# Fitting a minibinder to a Flavobacteriaceae plasmid stabilization protein

This site asks a binder to cover nonpolar side chains while accommodating the arginines that stand among them. An arginine offers both a hydrocarbon stem to pack against and a charged tip that needs water or a polar partner, so shape and charge have to be handled together. The target is a plasmid stabilization protein from Flavobacteriaceae, and the site spans two of its helices and a neighbouring strand.

Target sequence: MTEENNYLLSVRASEDIRGIARFSIEKFGILQADIYRKGLTSFLNNLGNTPEIGREYIAIKRHMLSRFRFKAHSIFYHSIDKRIFIVRILGNKMSFIKHLESK

Starting minibinder, 63 residues: SPPDPARVLDSLFYLLMFVAQAAKRKGLSRAESERVVDAVQRLIFRDPGMTPEDIRAEVDRHA

Folding the sequences together gives this model.
Amino acid sequence: MTEENNYLLSVRASEDIRGIARFSIEKFGILQADIYRKGLTSFLNNLGNTPEIGREYIAIKRHMLSRFRFKAHSIFYHSIDKRIFIVRILGNKMSFIKHLESK
Amino acid sequence: SPPDPARVLDSLFYLLMFVAQAAKRKGLSRAESERVVDAVQRLIFRDPGMTPEDIRAEVDRHA
């Protein structure tokens, strides 16, 4: 693991990213998907530097998550050591409770 | 060693972009495109040194 990594991705978050990429390309084209990618990459690294800006979001099963919006999506994460662990990246129109509780 | 998460994020986007381009050129179905995505994604997770150029080459090879 290299320095400058301010966040870690869960398996589910990696799957979310694939879906976001696919949707962005299909809906808005490759150029806009690449612009979104650049913004998301930069945003997640910055969020890892200042994780306290997220609002608390209570998840069921004893986990407290933080939530912060990035464009059409919300980033759900919690802190571990000096980094953040990205649990999910969900569209703002989705039912967060339904998708955070599903396995 | 686990892969760099920033590299993983970028690589997944590049993968989907390159597969979309290849699918348009070769007329791949959704199912064929997803098989290419899955195959090349495994390589991305195994090889932290893959560049976007490497990803494109693997997509073209698998498509």
């Amino acid at each position: 693991m290299t320095e400058e990594n301010n966040y870690l991705l869960s398996v589910r978050a990696s799957e979310d990213i694939r879906g976001i990429a696919r949707f962005s390309i299909e809906k808005f084209g490759i150029l806009q998907a690449d612009i979104y990618r650049k913004g998301l990459t930069s945003f997640l690294n910055n969020l890892g530097n200042t994780p306290e800006i997220g609002r608390e979001y209570i998840a069921i099963k004893r986990h407290m998550l933080s939530r912060f919006r990035f464009k059409a999506h919300s980033i759900f994460y919690h802190s571990i050591d000096k980094r953040i662990f990205i649990v999910r990246i969900l569209g703002n129109k989705m039912s967060f409770i339904k998708h955070l509780e599903s396995k | 060693s686990p892969p760099d998460p920033a590299r993983v994020l970028d690589s997944l986007f590049y993968l989907l972009m390159f597969v979309a381009q290849a699918a348009k050129r070769k007329g791949l179905s959704r199912a064929e495109s997803e098989r290419v995505v899955d195959a090349v994604q495994r390589l991305i997770f195994r090889d932290p040194g893959m560049t976007p150029e490497d990803i494109r080459a693997e997509v073209d090879r698998h498509a």

The binder meets the site with its N-terminal loop and its first two helices. The structures and the effect of every edit are computed predictions, not measurements. Each trial edits the best design so far, called the reference, and is compared with it.

## Trial 1: D10I

D10I ranks far lower than the starting design. In the binder's first helix, D10 lies against target R37, forms a salt bridge with it and hydrogen-bonds to target T41. Isoleucine can make neither polar interaction, which is the likely cost, although the variant has no reliable pose to inspect.

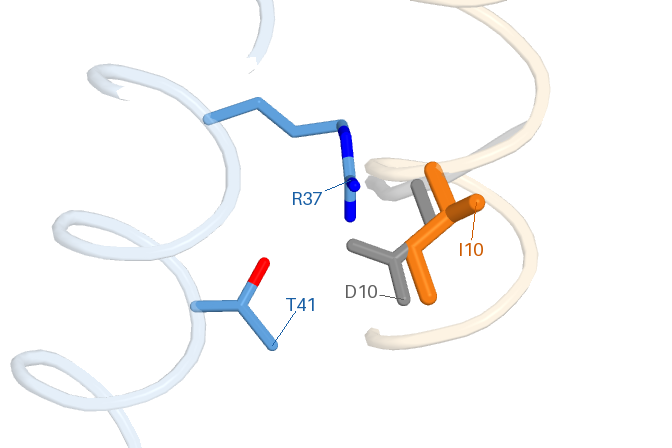
D10I, with the old side chain in gray, the new one in orange, and target R37 and T41 in blue. Only one of the repeated predictions is pictured each time, with dashes for its possible hydrogen bonds; the text follows the consensus of the predictions, so the two can differ.

## Trial 2: Q41D

With Q41D, predicted binding is much weaker. Q41, in the binder's second helix, hydrogen-bonds to target R18 and packs against it. Aspartate makes a salt bridge instead, and binder L16 gains contact with R18, so the contacts alone do not explain the drop. Binder E34 and D38 already pair with this arginine, and another carboxylate may concentrate too much negative charge.

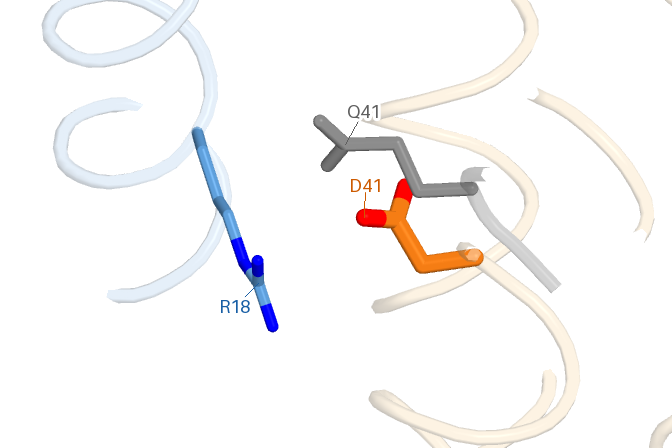
Q41D beside target R18.

## Trial 3: Y14K and E34G

Together, Y14K and E34G come out far behind in the prediction, with no dependable placement of the binder. Y14, in the first helix, rests on target R37, where lysine would bring a like charge. E34, in the second, bridges to target R18 and R22; glycine removes that charge and tends to destabilize helices. Either edit could be responsible.

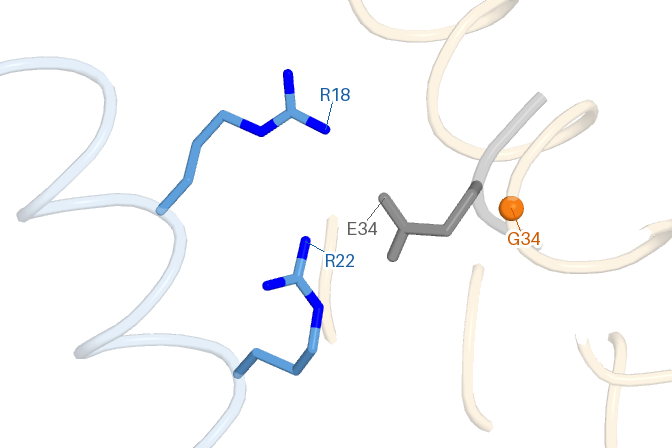
E34G near target R18 and R22, with the variant laid onto the earlier design's pose.

## Trial 4: A6L and D38A

The pair A6L and D38A underperforms badly in silico. A6, early in the first helix, only grazes target N5 and Y7, and leucine may be too bulky there. D38A removes a second-helix carboxylate that pairs with target R18. The resulting pose is uncertain, and the two effects cannot be separated.

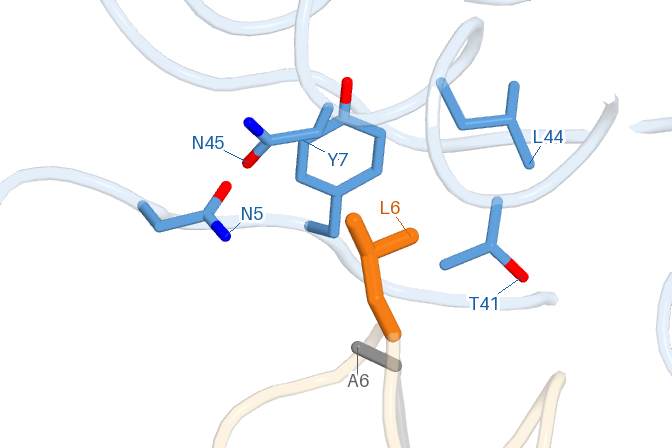
A6L among target N5, Y7, T41, L44 and N45.

## Trial 5: L9F and A20V

Combining L9F with A20V is expected to hurt greatly. Both sit in the first helix, where binder L9 nestles against target I17 and L40, and A20 just reaches target I25. A rigid ring may not fit the leucine's space, and valine suits a helix less well than alanine, but there is no trustworthy pose to check either idea against.

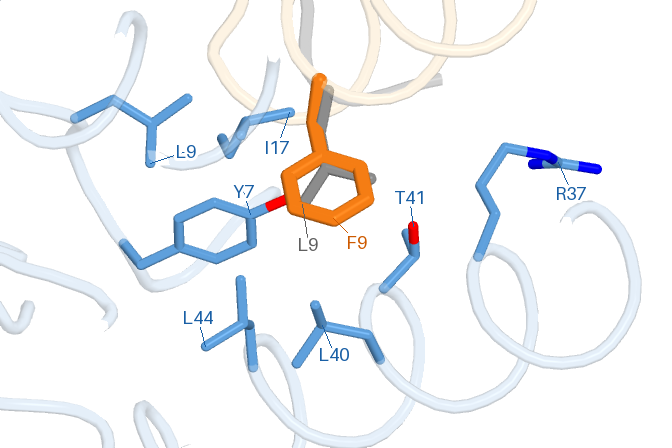
L9F and the surrounding target residues, including I17, R37 and L40.

## Trial 6: F13V

F13V ranks far below the reference. From the middle of the first helix, F13 touches I17 and A21 on one target helix and R37 on the other. Valine is probably too short to span them, and the variant cannot be placed with confidence. The starting design remains the reference.

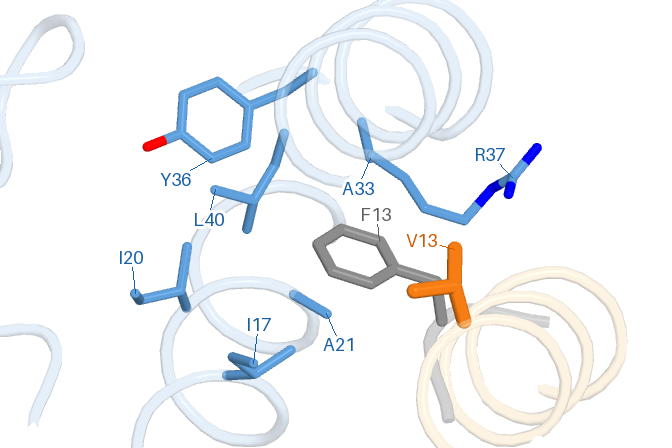
F13V facing target I17, A21, R37 and their neighbours.

## Trial 7: L16M and V37A

L16M with V37A outperforms the starting design in silico, and both edits are carried forward. In the first helix, M16 keeps the leucine's contacts with target A21 and R22 and adds R18. In the second, V37 packs against that same R18, whereas A37 hardly reaches it. The flexible methionine may take over packing that the valine gives up, though neither edit is tested alone.

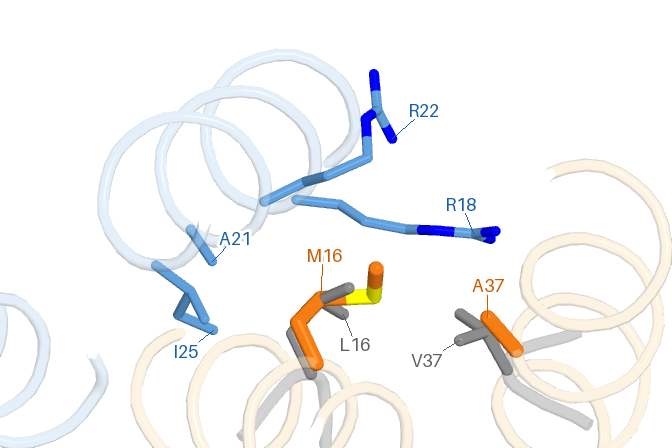
L16M and V37A with target R18, A21, R22 and I25.

## Trial 8: F13H

F13H falls far behind the new reference in the prediction. In that reference, binder F13 contacts target I17, A21, A33 and R37. Histidine keeps a flat ring but is smaller and more polar, and no convincing pose emerges. Aromatic character alone seems insufficient for this largely nonpolar patch.

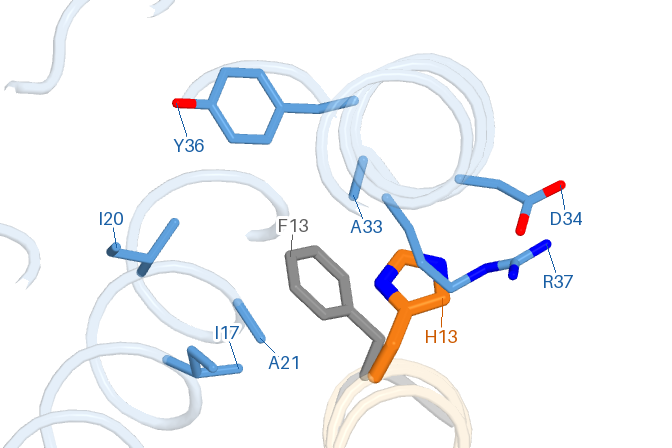
F13H near target I17, A21, A33 and R37, with the variant laid onto the earlier design's pose.

## Trial 9: A6S and L9K

Predicted binding is weaker with A6S and L9K, despite new hydrogen bonds. Binder S6 bonds to target Y7. K9 retains packing with target I17 and L40 and bonds to T41 and the backbone of R37, while binder V8 loses target L9. The lysine puts a positive charge near R37 in partly nonpolar surroundings, which may outweigh the added bonds, although the serine could contribute too.

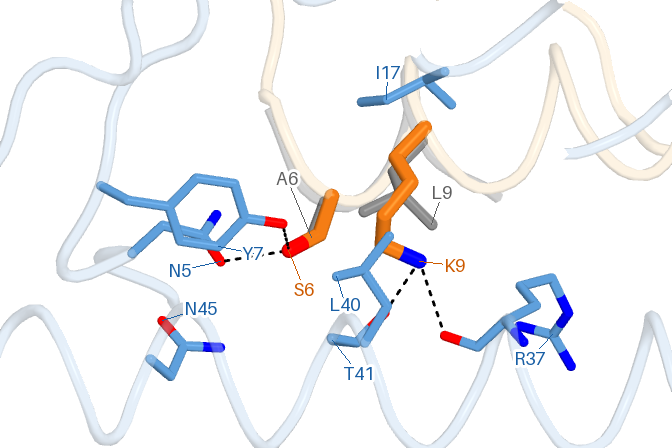
L9K and A6S with target residues including Y7, I17, R37, L40 and T41.

## Trial 10: P5F

P5F ranks lower. In the binder's N-terminal loop, P5 fits against target N5, Y7 and L9. The larger phenylalanine merely brushes target N6, Y7 and L8, and the hydrogen bond from binder D4 to target N5 disappears. Proline's compact, constrained ring probably helps seat this loop.

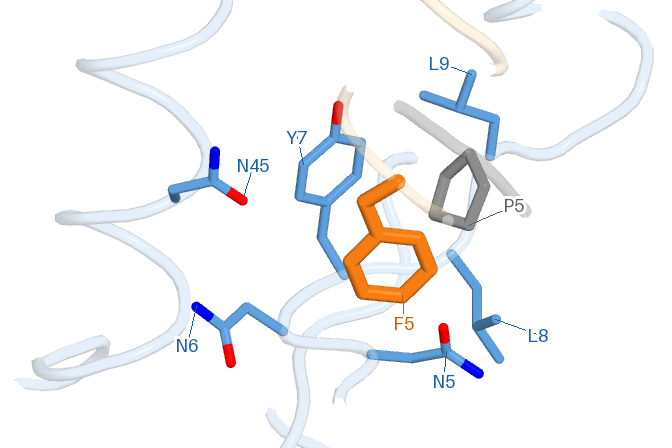
P5F alongside target N5, N6, Y7, L8 and L9.

## Trial 11: D4T and F13M

D4T and F13M together underperform in silico. In the loop, T4 trades the hydrogen bond to target N5 for backbone pairing with target L9. Binder P3 gains target L8 and F85, while P5 loses its packing. In the helix, M13 keeps target I17, A21 and R37 but lets go of A33. Losing the ring is a plausible cost, but it is confounded with the rearranged loop.

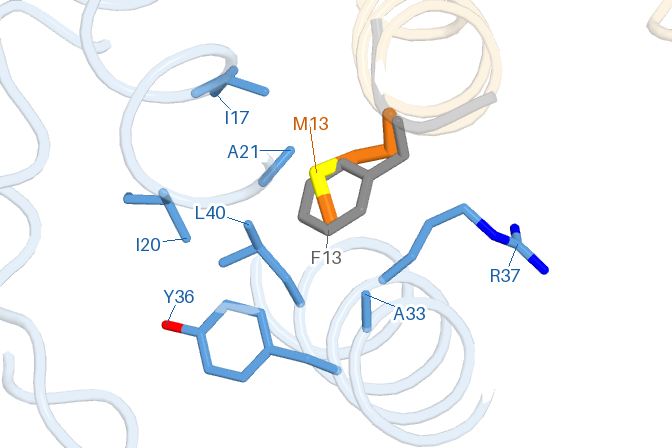
F13M amid target I17, A21, A33, R37 and nearby residues.

## Trial 12: D10H and F13I

The variant carrying D10H and F13I ranks much lower. H10 still leans on target R37 but lacks the salt bridge and the hydrogen bond to target T41. I13 also retains only R37, losing target I17, A21 and A33. Binder L9 changes some partners and M17 loses target I25 and A33, suggesting that the pair disturbs the seating of the whole first helix.

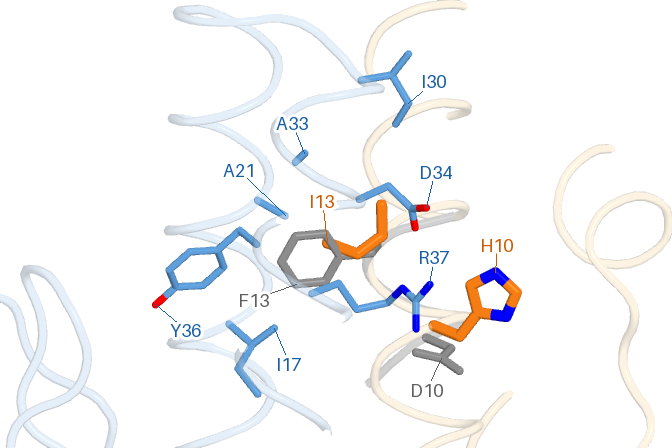
F13I and D10H with target residues including I17, A21, A33 and R37.

## Trial 13: A20Q and D38L

A20Q with D38L leaves the ranking about level, and neither is kept. Q20 packs against target I25, which alanine scarcely reaches. L38 gives up the salt bridge to target R18, while binder L12 gains contact with that arginine. A gain may offset a loss, or both may be small; either way, the D38 bridge looks dispensable in this setting.

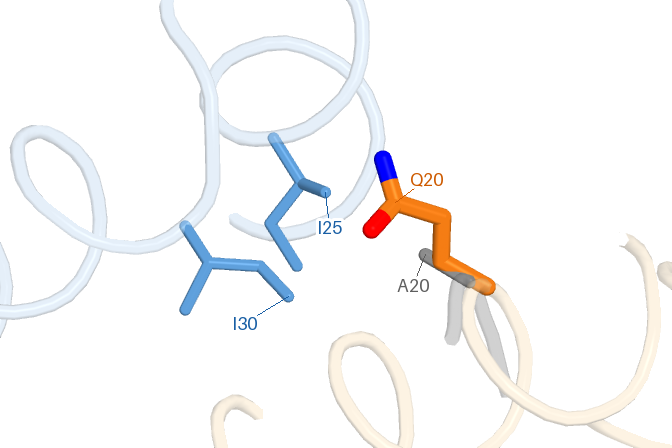
A20Q next to target I25 and I30.

## Trial 14: D4L

D4L comes out ahead in the prediction and joins L16M and V37A in the reference. In place of the aspartate's hydrogen bond to target N5, L4 pairs its backbone with target L9 and packs its side chain against target L9 and V11. Binder P3 picks up target L8 and F85, and A6 gains Y7, as binder P5 loses its contacts.

Threonine produces a similar loop arrangement in trial 11 without that side-chain packing. Leucine's nonpolar bulk may be the advantage, though F13M clouds the comparison.

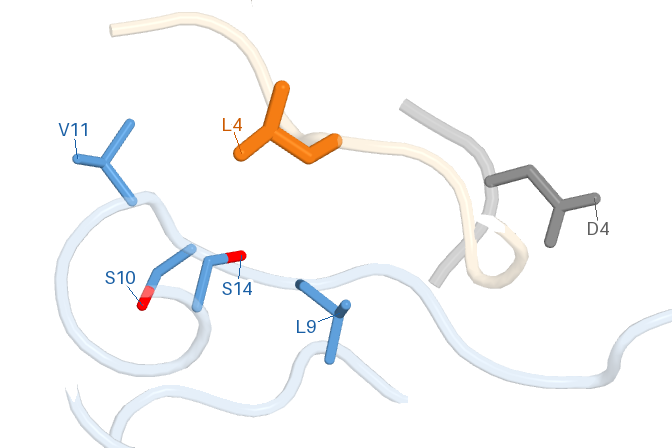
D4L near target L9, S10, V11 and S14, with the old binder laid onto the new pose.

## Trial 15: F13L

F13L is expected to hurt. Binder F13 now reaches target I17, A21, A33, Y36 and R37, and leucine misses A33 and Y36. Some nearby packing also goes, including binder L12 on target I17 and M17 on I25, despite gains elsewhere. Leucine is suitably nonpolar but seems to lack the ring's breadth, consistent with the other replacements here.

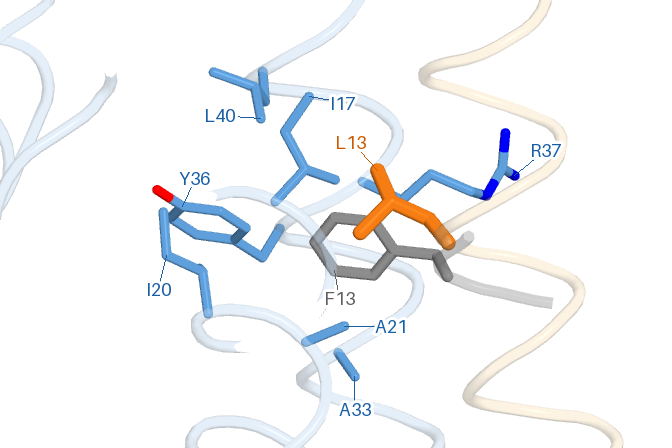
F13L opposite target I17, A21, A33, Y36 and R37.

## Trial 16: P3A and Y14F

With P3A and Y14F, predicted binding is essentially unchanged, so the reference stands. In the loop, A3 preserves the proline's contacts with target L8 and F85. F14 still lies against target R37 but loses the tyrosine's hydrogen bond to it. The retained packing apparently matters more than the proline ring or the hydroxyl.

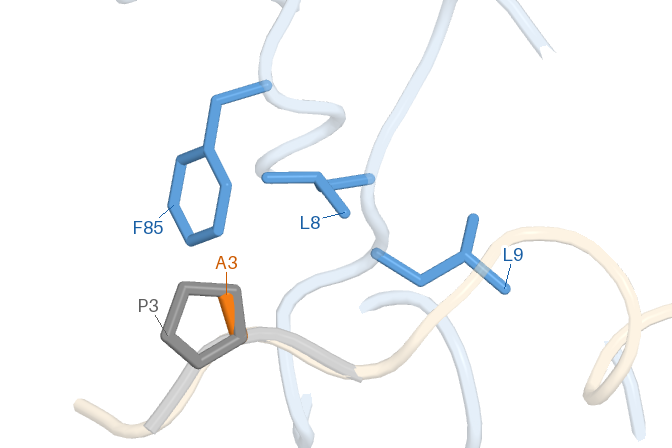
P3A beside target L8, L9 and F85.

## Trial 17: F45M

F45M ranks about even with the reference and is not adopted. Late in the second helix, F45 packs against target S14, which methionine only skims. This contact with a small polar residue seems to contribute little.

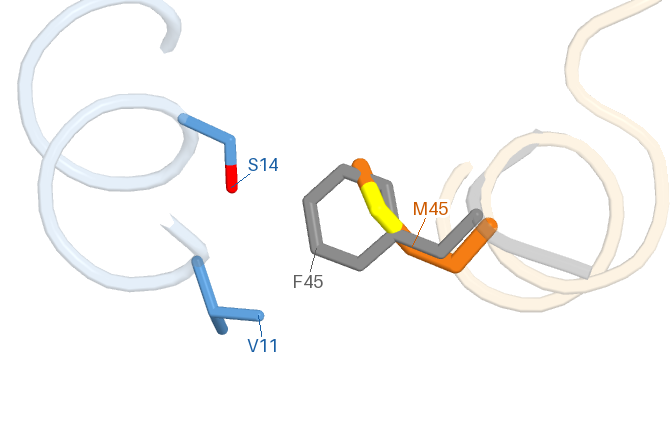
F45M near target V11 and S14.

## Trial 18: L12Y

L12Y makes no clear difference in silico and is also left out. In the first helix, L12 contacts target S14 and I17. Tyrosine keeps only S14, and binder F45 loses its own contact with that serine. Binder L9 and F13 also cover target I17, which may explain the tolerance.

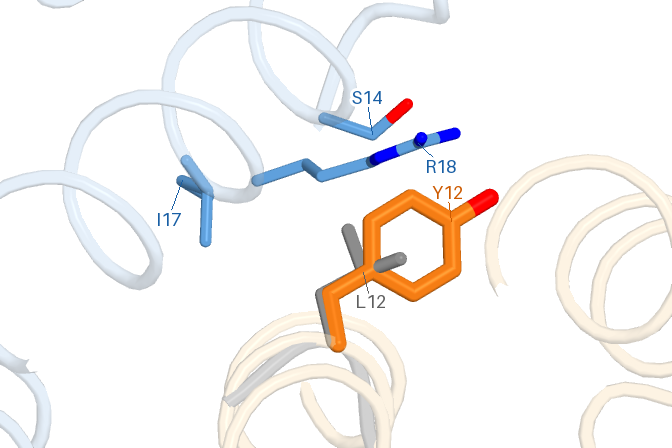
L12Y with target S14, I17 and R18.

## The best design and what the target wants

The best design carries D4L, L16M and V37A. It ranks far higher than the start, and its interface is predicted with confidence.

Final sequence: SPPLPARVLDSLFYLMMFVAQAAKRKGLSRAESERVADAVQRLIFRDPGMTPEDIRAEVDRHA

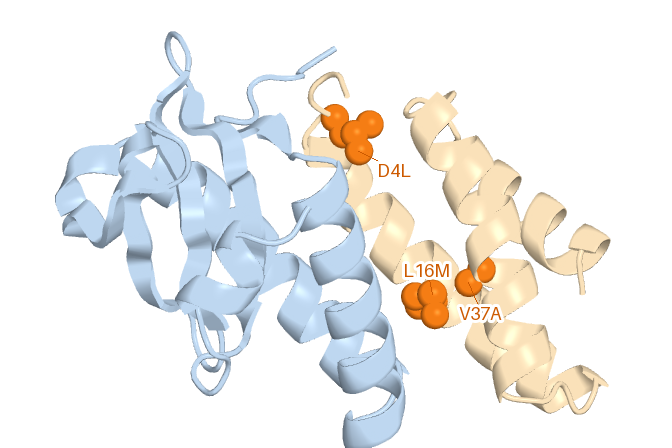
The whole final complex, with the target in pale blue, the binder in pale orange and the side chains changed by D4L, L16M and V37A as orange spheres.

The predictions favor a first binder helix built around a broad, nonpolar ring at position 13, spanning both target helices. Valine, histidine and leucine each rank below phenylalanine, as do the paired edits containing methionine or isoleucine. Beside it, they favor aspartate at 10 to engage target R37 and T41. Evidence from paired edits also points to leucine at binder position 9, an aromatic ring at 14, and methionine at 16 together with alanine at 37.

In the binder's loop, the preference is for leucine at 4, combining backbone pairing and nonpolar packing along the target strand. In the second helix, neutral glutamine at 41 is favored over aspartate beside target R18. Binder E34 seems worth keeping for its bridges to target R18 and R22, though it is never changed alone. Binder positions 3, 12 and 45 tolerate the replacements tried, as do 20 and 38 when changed together to glutamine and leucine.

The predictions argue against shrinking the central ring or removing the carboxylate at 10 and, less directly, against placing lysine near target R37. An added salt bridge or hydrogen bond does not by itself make a design rank higher on this surface.